Side-chain preferences of a minibinder against the ArcB response regulatory domain

The site on the response regulatory domain of Escherichia coli ArcB, the aerobic respiration control sensor protein, posed a problem of mixed chemistry. Exposed aliphatic side chains lay among charged and polar groups, so a binder had to cover nonpolar surface while compensating the neighboring groups for any water it displaced.

Target sequence: NVLLVEDIELNVIVARSVLEKLGNSVDVAMTGKAALEMFKPGEYDLVLLDIQLPDMTGLDISRELTKRYPREDLPPLVALTANVLKDKQEYLNAGMDDVLSKPLSVPALTAMIKKFW

Starting sequence of the 81-residue minibinder: SERLRRANRKYGPKGARLLRLIIDVQREDMEDAGYSEREIREAAEEFRRAYRAGELFDEWDIDELMERVRERRRELRRRRQ

Predicted structure:
């Protein structure tokens, strides 16, 4: 089960299509506040965080989750960004486990899933 | 460009139409959400770049994705009537 945090419906459609093709169920949060309210330890195997959201950044979400819960209770937190190379260290410093390029692709998600599972 | 021509051959006319449809619908969603013209153009360029690299639609059912995006466009059109 995947928590996808993304505020643009077209982007949700594309990302959900990739995730479902690979056999995942997907819950969607359209704001950072919704994501923090929806997240419960043990309910999700992956959290995908778009950085740009209307109320906060995906980095803010990662910082808050790592503040609230021990790392062993968190699934992988993965950022979606247009520029993986430029942004990666900042995302890792905020507690994220990895970074993927937008738009999400089947090969890229497949490779990332193999890395964690 | 040569990359674009290769991508068009790889995905066919349906792939090219799907890219255009995605960009058009994304723009409408982003306009409704209050994003700037610059942000909308940058987001569209992310899709175009992945398409030119021949990576955007790998392993997808293009017909299925096109129908999902067309349904979103119909939803947007209904709100504006």
């Amino acid at each position: 089960n995947v928590l996808l945090v993304e505020d643009i419906e077209l982007n949700v459609i594309v990302a959900r299509s990739v995730l479902e093709k690979l056999g995942n169920s997907v819950d969607v949060a359209m704001t950072g506040k919704a994501a923090l309210e929806m997240f419960k330890p043990g309910e999700y195997d992956l959290v995908l965080l778009d950085i740009q959201l209307p109320d906060m950044t995906g980095l803010d979400i990662s910082r808050e989750l790592t503040k609230r819960y021990p790392r062993e209770d968190l699934p992988p937190l993965v950022a979606l960004t247009a520029n993986v190379l430029k942004d990666k260290q900042e995302y890792l410093n905020a507690g994220m486990d990895d970074v993927l390029s937008k738009p999400l692709s089947v090969p890229a998600l497949t490779a990332m899933i193999k890395k964690f599972w | 460009s040569e990359r674009l021509r290769r991508a068009n051959r790889k995905y066919g006319p349906k792939g090219a139409r799907l890219l255009r449809l995605i960009i058009d619908v994304q723009r409408e969603d982003m306009e409704d959400a209050g994003y700037s013209e610059r942000e909308i153009r940058e987001a569209a360029e992310e899709f175009r770049r992945a398409y030119r690299a021949g990576e955007l639609f790998d392993e997808w059912d293009i017909d299925e994705l096109m129908e999902r995006v067309r349904e979103r466009r119909r939803e947007l059109r209904r709100r504006r009537q």

All structures and effects on binding described here came from computational prediction, not from experiments.

In the starting model, binder helix 2 lay against target Ile8, Leu10 and Asn11, while helix 3 reached Leu10, Val14 and Pro103. The binder's following loop met the target around Lys21 and Val106, and helix 4 ran along the target helix from Glu9 to Glu20. Each step altered the best design so far.

The first substitution, E59G, left the ranking essentially unchanged. This loop residue stopped packing against target Val106, but its hydrogen bond to target Lys21 survived because it came from the backbone, which glycine retains.

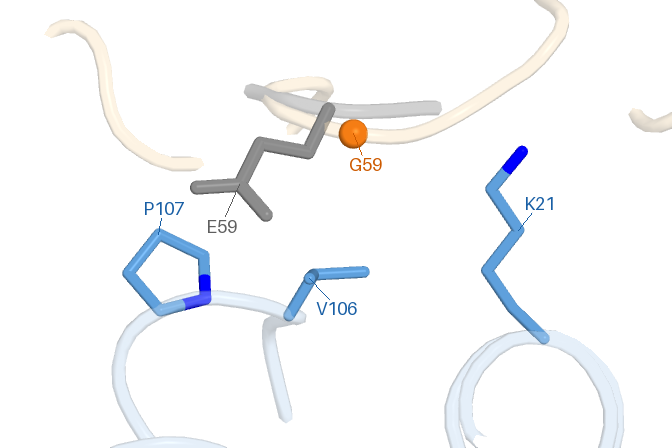
E59G near target Lys21, Val106 and Pro107, with the old side chain in gray, the new residue in orange and target residues in blue. The close-ups each come from a single predicted structure, whose polar contacts are dashed; the discussion ignores those that don't recur across predictions.

E39T, in helix 3, scored level with the starting design. The shorter threonine gave up a hydrogen bond to target Gln52 and only grazed that residue, suggesting that the bond contributed little.

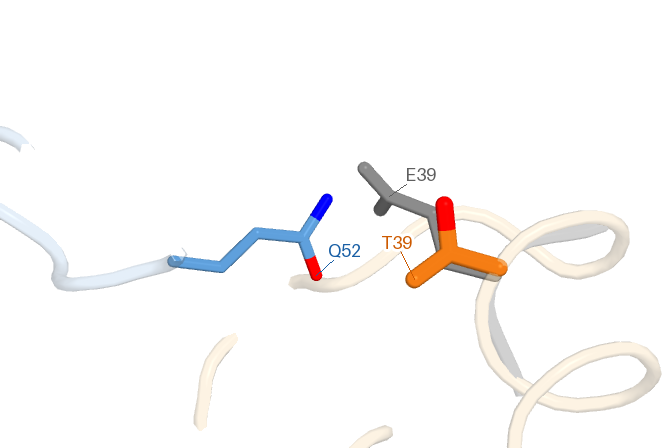
E39T beside target Gln52.

E46Q, further along helix 3, brought no predicted gain or loss. Glutamine rested against target Ala82 as glutamate had, so the negative charge appeared dispensable.

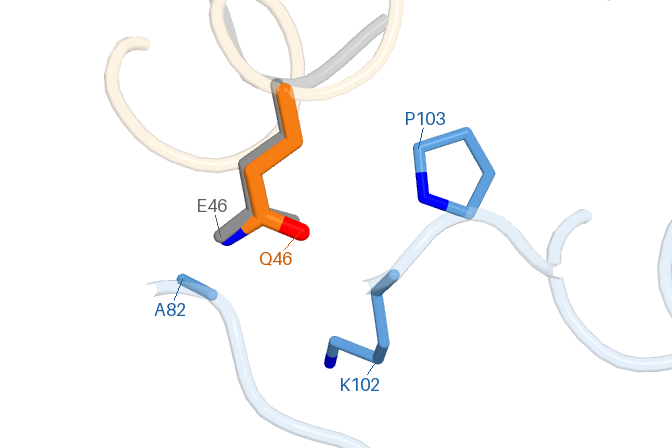
E46Q with target Ala82, Lys102 and Pro103.

D29V, in helix 2, was predicted to weaken binding greatly. Binder Asp29 had hydrogen-bonded to the backbone of target Leu10, near the start of a helix, where exposed amide groups welcome a carboxylate. A valine side chain cannot accept such a bond, a plausible cause of the loss, although this variant could not be placed on the target reliably. The starting design remained the best so far.

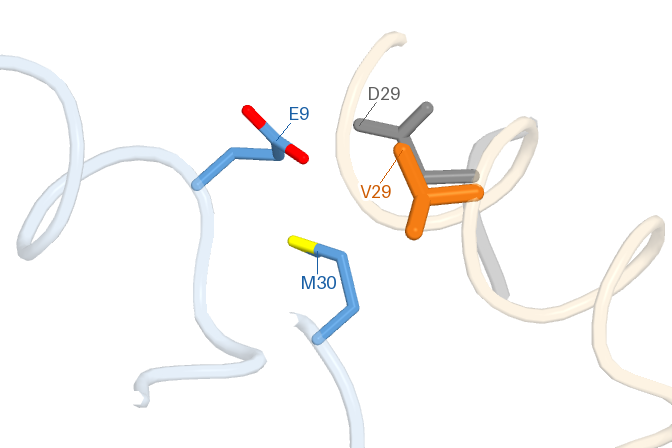
D29V with target Glu9 and Met30, the old binder laid onto the new pose.

The next step, A33K/F47Y/R72L, gave a slight predicted gain and was carried forward. In helix 2, where alanine had scarcely reached target Ile8, Lys33 lay against target Asp7 and formed a salt bridge with Glu9. In helix 3, Tyr47 kept the ring contacts with target Leu10, Val14 and Pro103 and added a hydrogen bond to Asn11. In helix 4, Leu72 touched target Leu10 as well as the Glu9 and Ile13 that arginine had covered. Each change suited its surroundings, but none could be credited individually.

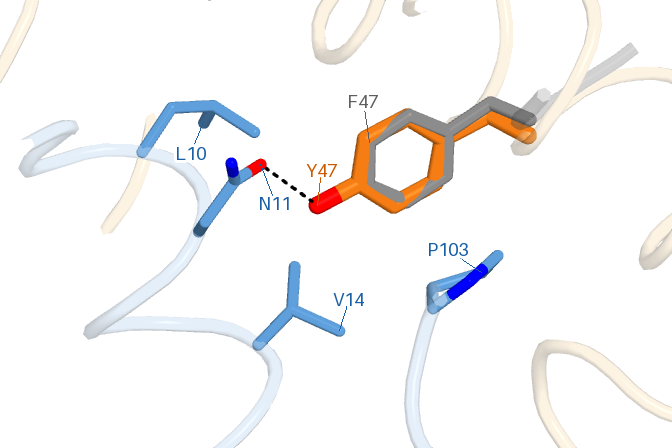
F47Y among target Leu10, Asn11, Val14 and Pro103.

E59G, repeated on this triple variant, made no appreciable difference to the ranking. The backbone hydrogen bond to target Lys21, by then the residue's only steady contact, persisted without the side chain.

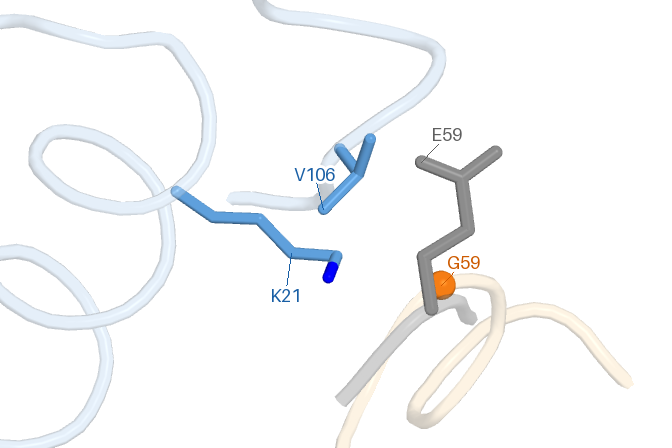
E59G near target Lys21 and Val106.

The reversion Y47F scored about the same as the best design so far. Phenylalanine lost the hydrogen bond to target Asn11 but still covered Leu10, Val14 and Pro103. The hydroxyl therefore seemed unnecessary for the earlier gain, which more likely came from binder Lys33, Leu72 or both. Tyrosine stayed in the design.

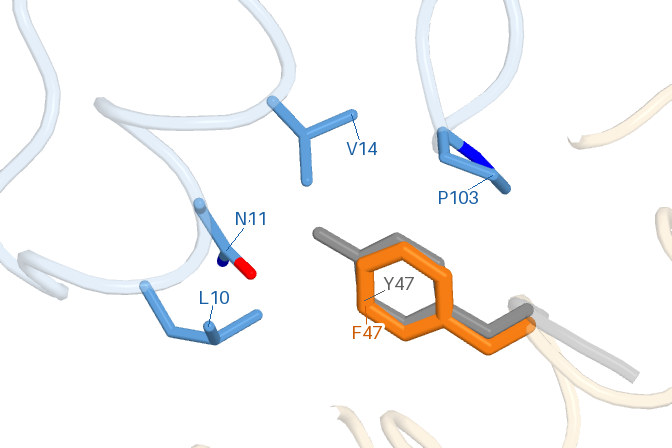
Y47F among target Leu10, Asn11, Val14 and Pro103.

D29Y produced a large predicted loss. In this background, binder Asp29 had hydrogen-bonded to the backbone of both target Glu9 and Leu10. Tyrosine bonded to the backbone of target Asp7 instead, and its neighbors lost their hold: binder Val25 left target Leu10, binder Met30 left target Ile8, and the salt bridge from binder Lys33 broke. Together with the valine result, this suggested a need for a carboxylate at the start of the target helix.

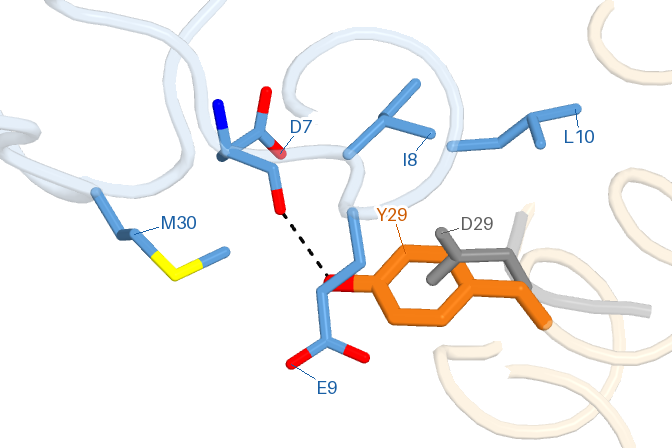
D29Y with target Asp7, Ile8, Glu9, Leu10 and Met30.

With Q26H, in helix 2, expected affinity held steady. Histidine, which can also donate and accept hydrogen bonds, reproduced glutamine's bond to target Asn11 and its contact with Leu10. The substitution was not retained.

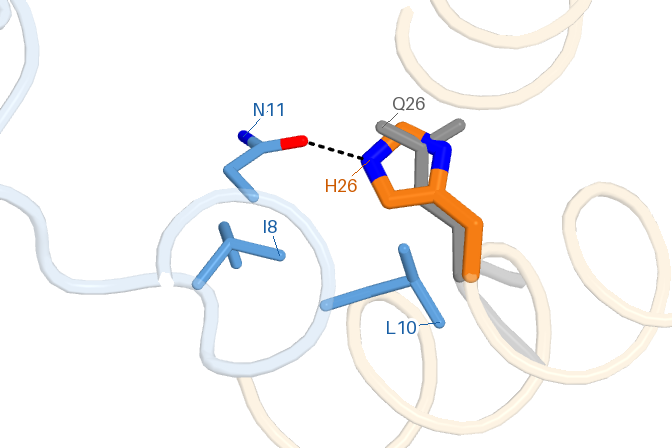
Q26H beside target Ile8, Leu10 and Asn11.

W60H ranked slightly higher and became part of the best design so far. The loop tryptophan had leaned on target Val18, whereas histidine made no persistent contact with the target. The contacts did not explain the gain, though a smaller side chain may have been easier to accommodate.

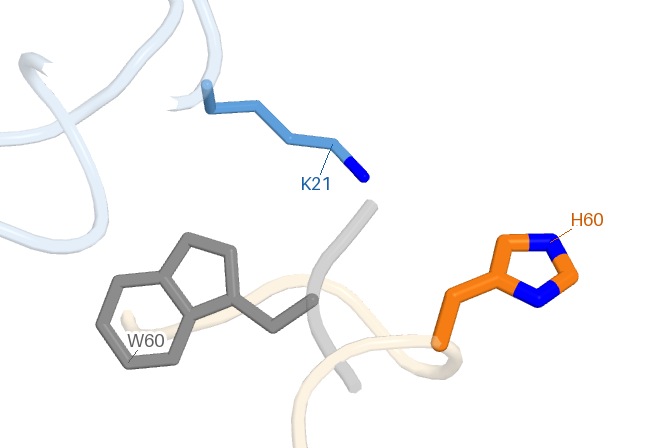
W60H near target Lys21, the old binder laid onto the new pose.

R9E, a charge reversal in binder helix 1, was neutral in the predictions. Neither arginine nor glutamate engaged the target steadily, consistent with a position outside the interface.

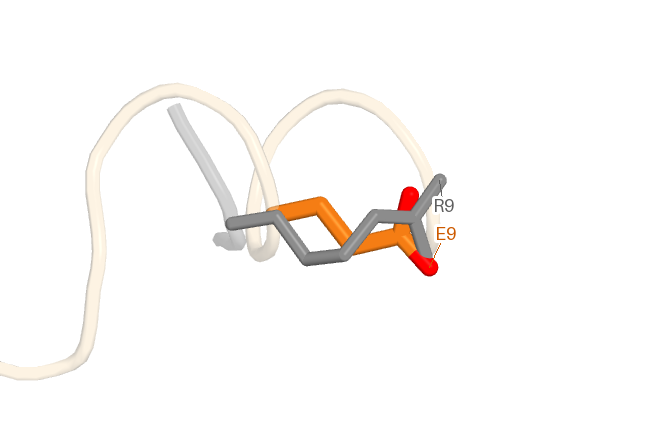
R9E, with no target residue close enough to be drawn.

L56V was predicted to strengthen binding slightly and was kept. Leucine in this loop position had packed against target Pro103, while the shorter valine only brushed Val14. No new contact accounted for the improvement, which may have reflected how the loop settled.

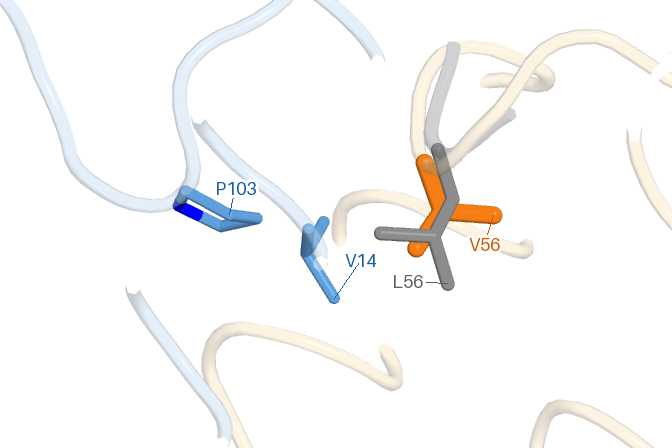
L56V with target Val14 and Pro103.

E59G, now made in a loop carrying Val56 and His60, scored below the best design so far. The glutamate had no steady target contact, and glycine merely skimmed target Lys21 and Val106. Around it, binder Asp58 and Asp61 lost their salt bridges to target Lys21, while binder His60 reached target Ser17. Because the same substitution had twice been neutral, the cost of glycine's flexibility probably depended on the surrounding loop sequence.

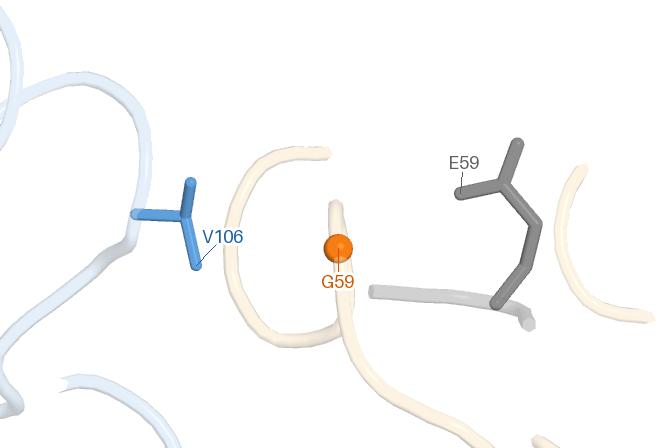
E59G near target Val106, the old binder laid onto the new pose.

D29E ranked alongside the best design so far. Despite its extra methylene, glutamate preserved the hydrogen bonds to the backbone of target Glu9 and Leu10. Both acids thus served where valine and tyrosine had not, implying that these bonds outweighed any repulsion from the nearby carboxylate of target Glu9.

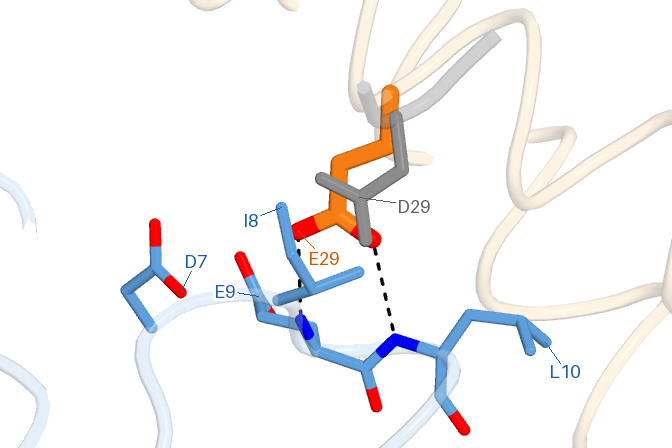
D29E with target Asp7, Ile8, Glu9 and Leu10.

The loop substitution E55V did not shift predicted binding. Valine kept the contact with target Pro107 and added one with Ser105, but extra nonpolar surface at this edge apparently offered little.

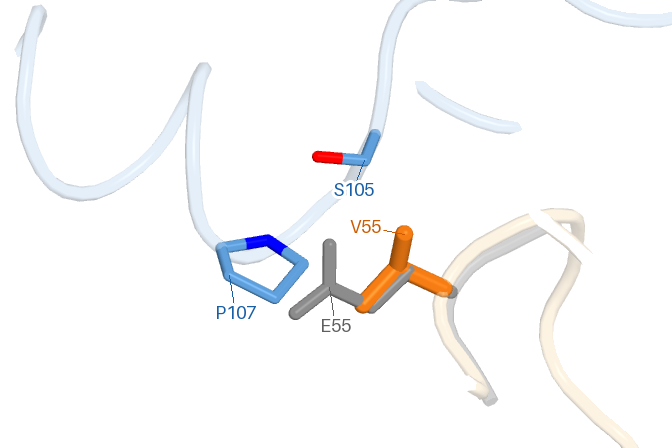
E55V beside target Ser105 and Pro107.

D58E scored on a par with the best design so far, which had not changed since L56V. Aspartate had formed a salt bridge with target Lys21; glutamate instead lay against target Val106, while binder His60 hydrogen-bonded to that lysine. The loop seemed to exchange one set of contacts for another of similar value.

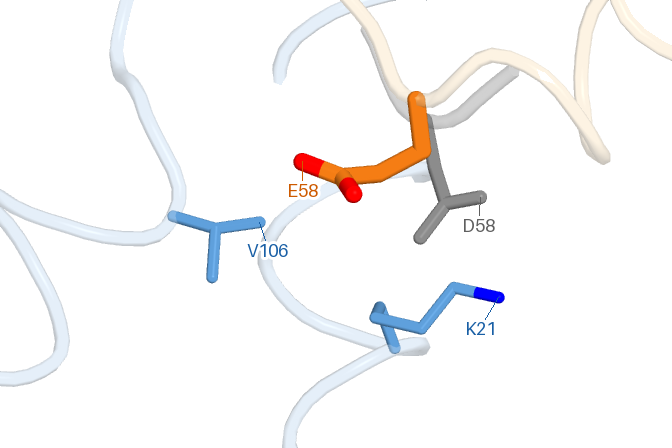
D58E with target Lys21 and Val106.

H60L was expected to enhance affinity slightly and was carried forward. Where histidine had lacked a steady partner, leucine packed against target Ser17 and Val18, a plausible fit for a medium-sized aliphatic group. Binder Asp58 also met target Pro107, and binder Glu59 met target Lys21 and Val106. The salt bridges to that lysine disappeared, suggesting that their loss alone had not explained the glycine result.

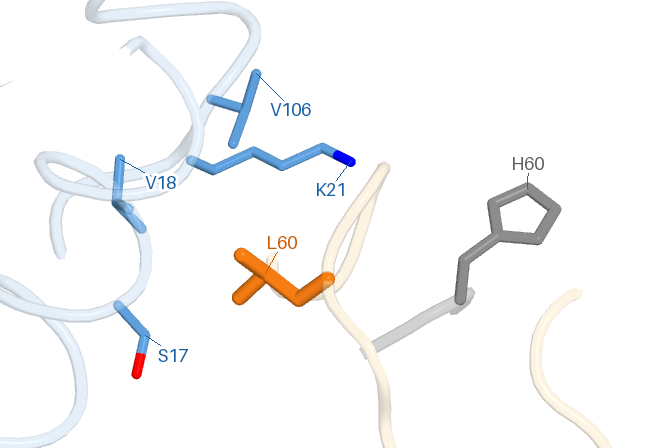
H60L with target Ser17, Val18, Lys21 and Val106, the old binder laid onto the new pose.

L60F ranked lower, so leucine stayed. Phenylalanine failed to maintain the contacts with target Ser17 and Val18, and the neighboring loop residues traded their new packing for the earlier salt bridges to target Lys21. Hydrophobicity alone seemed insufficient: none of the aromatic side chains tried here appeared to fit as well as leucine.

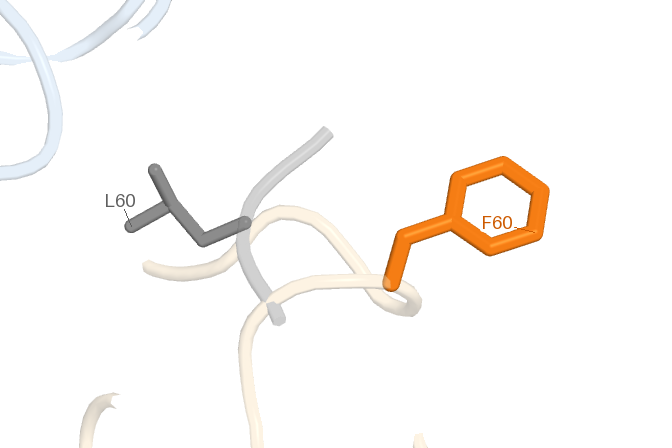
L60F, the old binder laid onto the new pose, with no target residue close enough to be drawn.

V69L, in helix 4, left predicted binding much as it was and was not kept. Leucine extended the contact from target Leu10 to Ile13, but binder Ile22 lost touch with target Leu10, so the packing may simply have been redistributed.

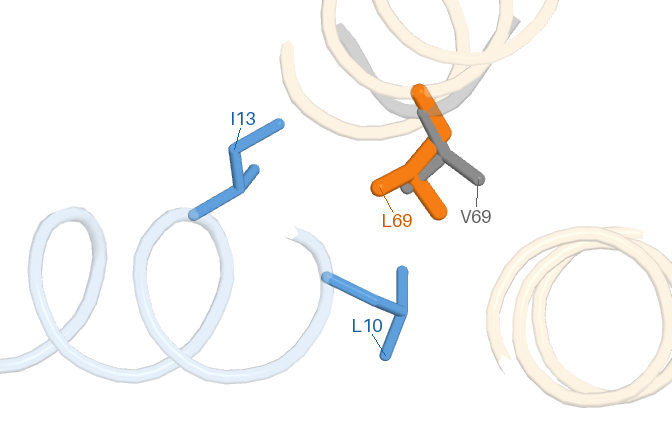
V69L beside target Leu10 and Ile13.

The best design overall was the one obtained with H60L, which differed from the start by A33K/F47Y/L56V/W60L/R72L. Although each retained step gave only a slight predicted gain, this design ranked far above the starting one, and its interface was modelled with confidence.

Final sequence: SERLRRANRKYGPKGARLLRLIIDVQREDMEDKGYSEREIREAAEEYRRAYRAGEVFDELDIDELMERVRELRRELRRRRQ

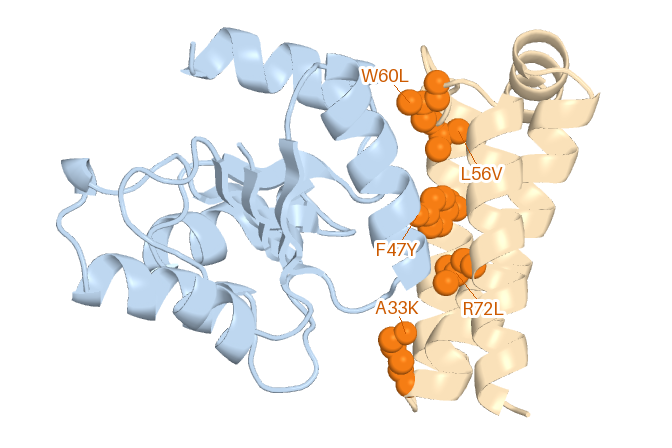
The whole final complex, with the target in pale blue, the binder in pale orange and the side chains that differ from the start as orange spheres.

The predictions most clearly favored a carboxylate at binder position 29, either aspartate or glutamate, facing the backbone of target Glu9 and Leu10. The highest-ranked design also enclosed target Leu10 with binder Ile22, Val25, Tyr47, Val69 and Leu72. Phenylalanine served equally at binder position 47, as did leucine at 69, and either glutamine or histidine at 26 could bond to target Asn11. Binder Lys33, beside the acidic target Asp7 and Glu9, was favored in combination with binder Leu72, although their separate contributions remained unresolved.

In the binder loop, the predictions preferred valine to leucine at position 56 and leucine to aromatic residues at 60, while the substitutions tried at binder positions 9, 39, 46, 55 and 58 mattered little. They argued against glycine at 59 once the loop had been altered, against phenylalanine at 60 and, most strongly, against replacing the acid at 29 with valine or tyrosine.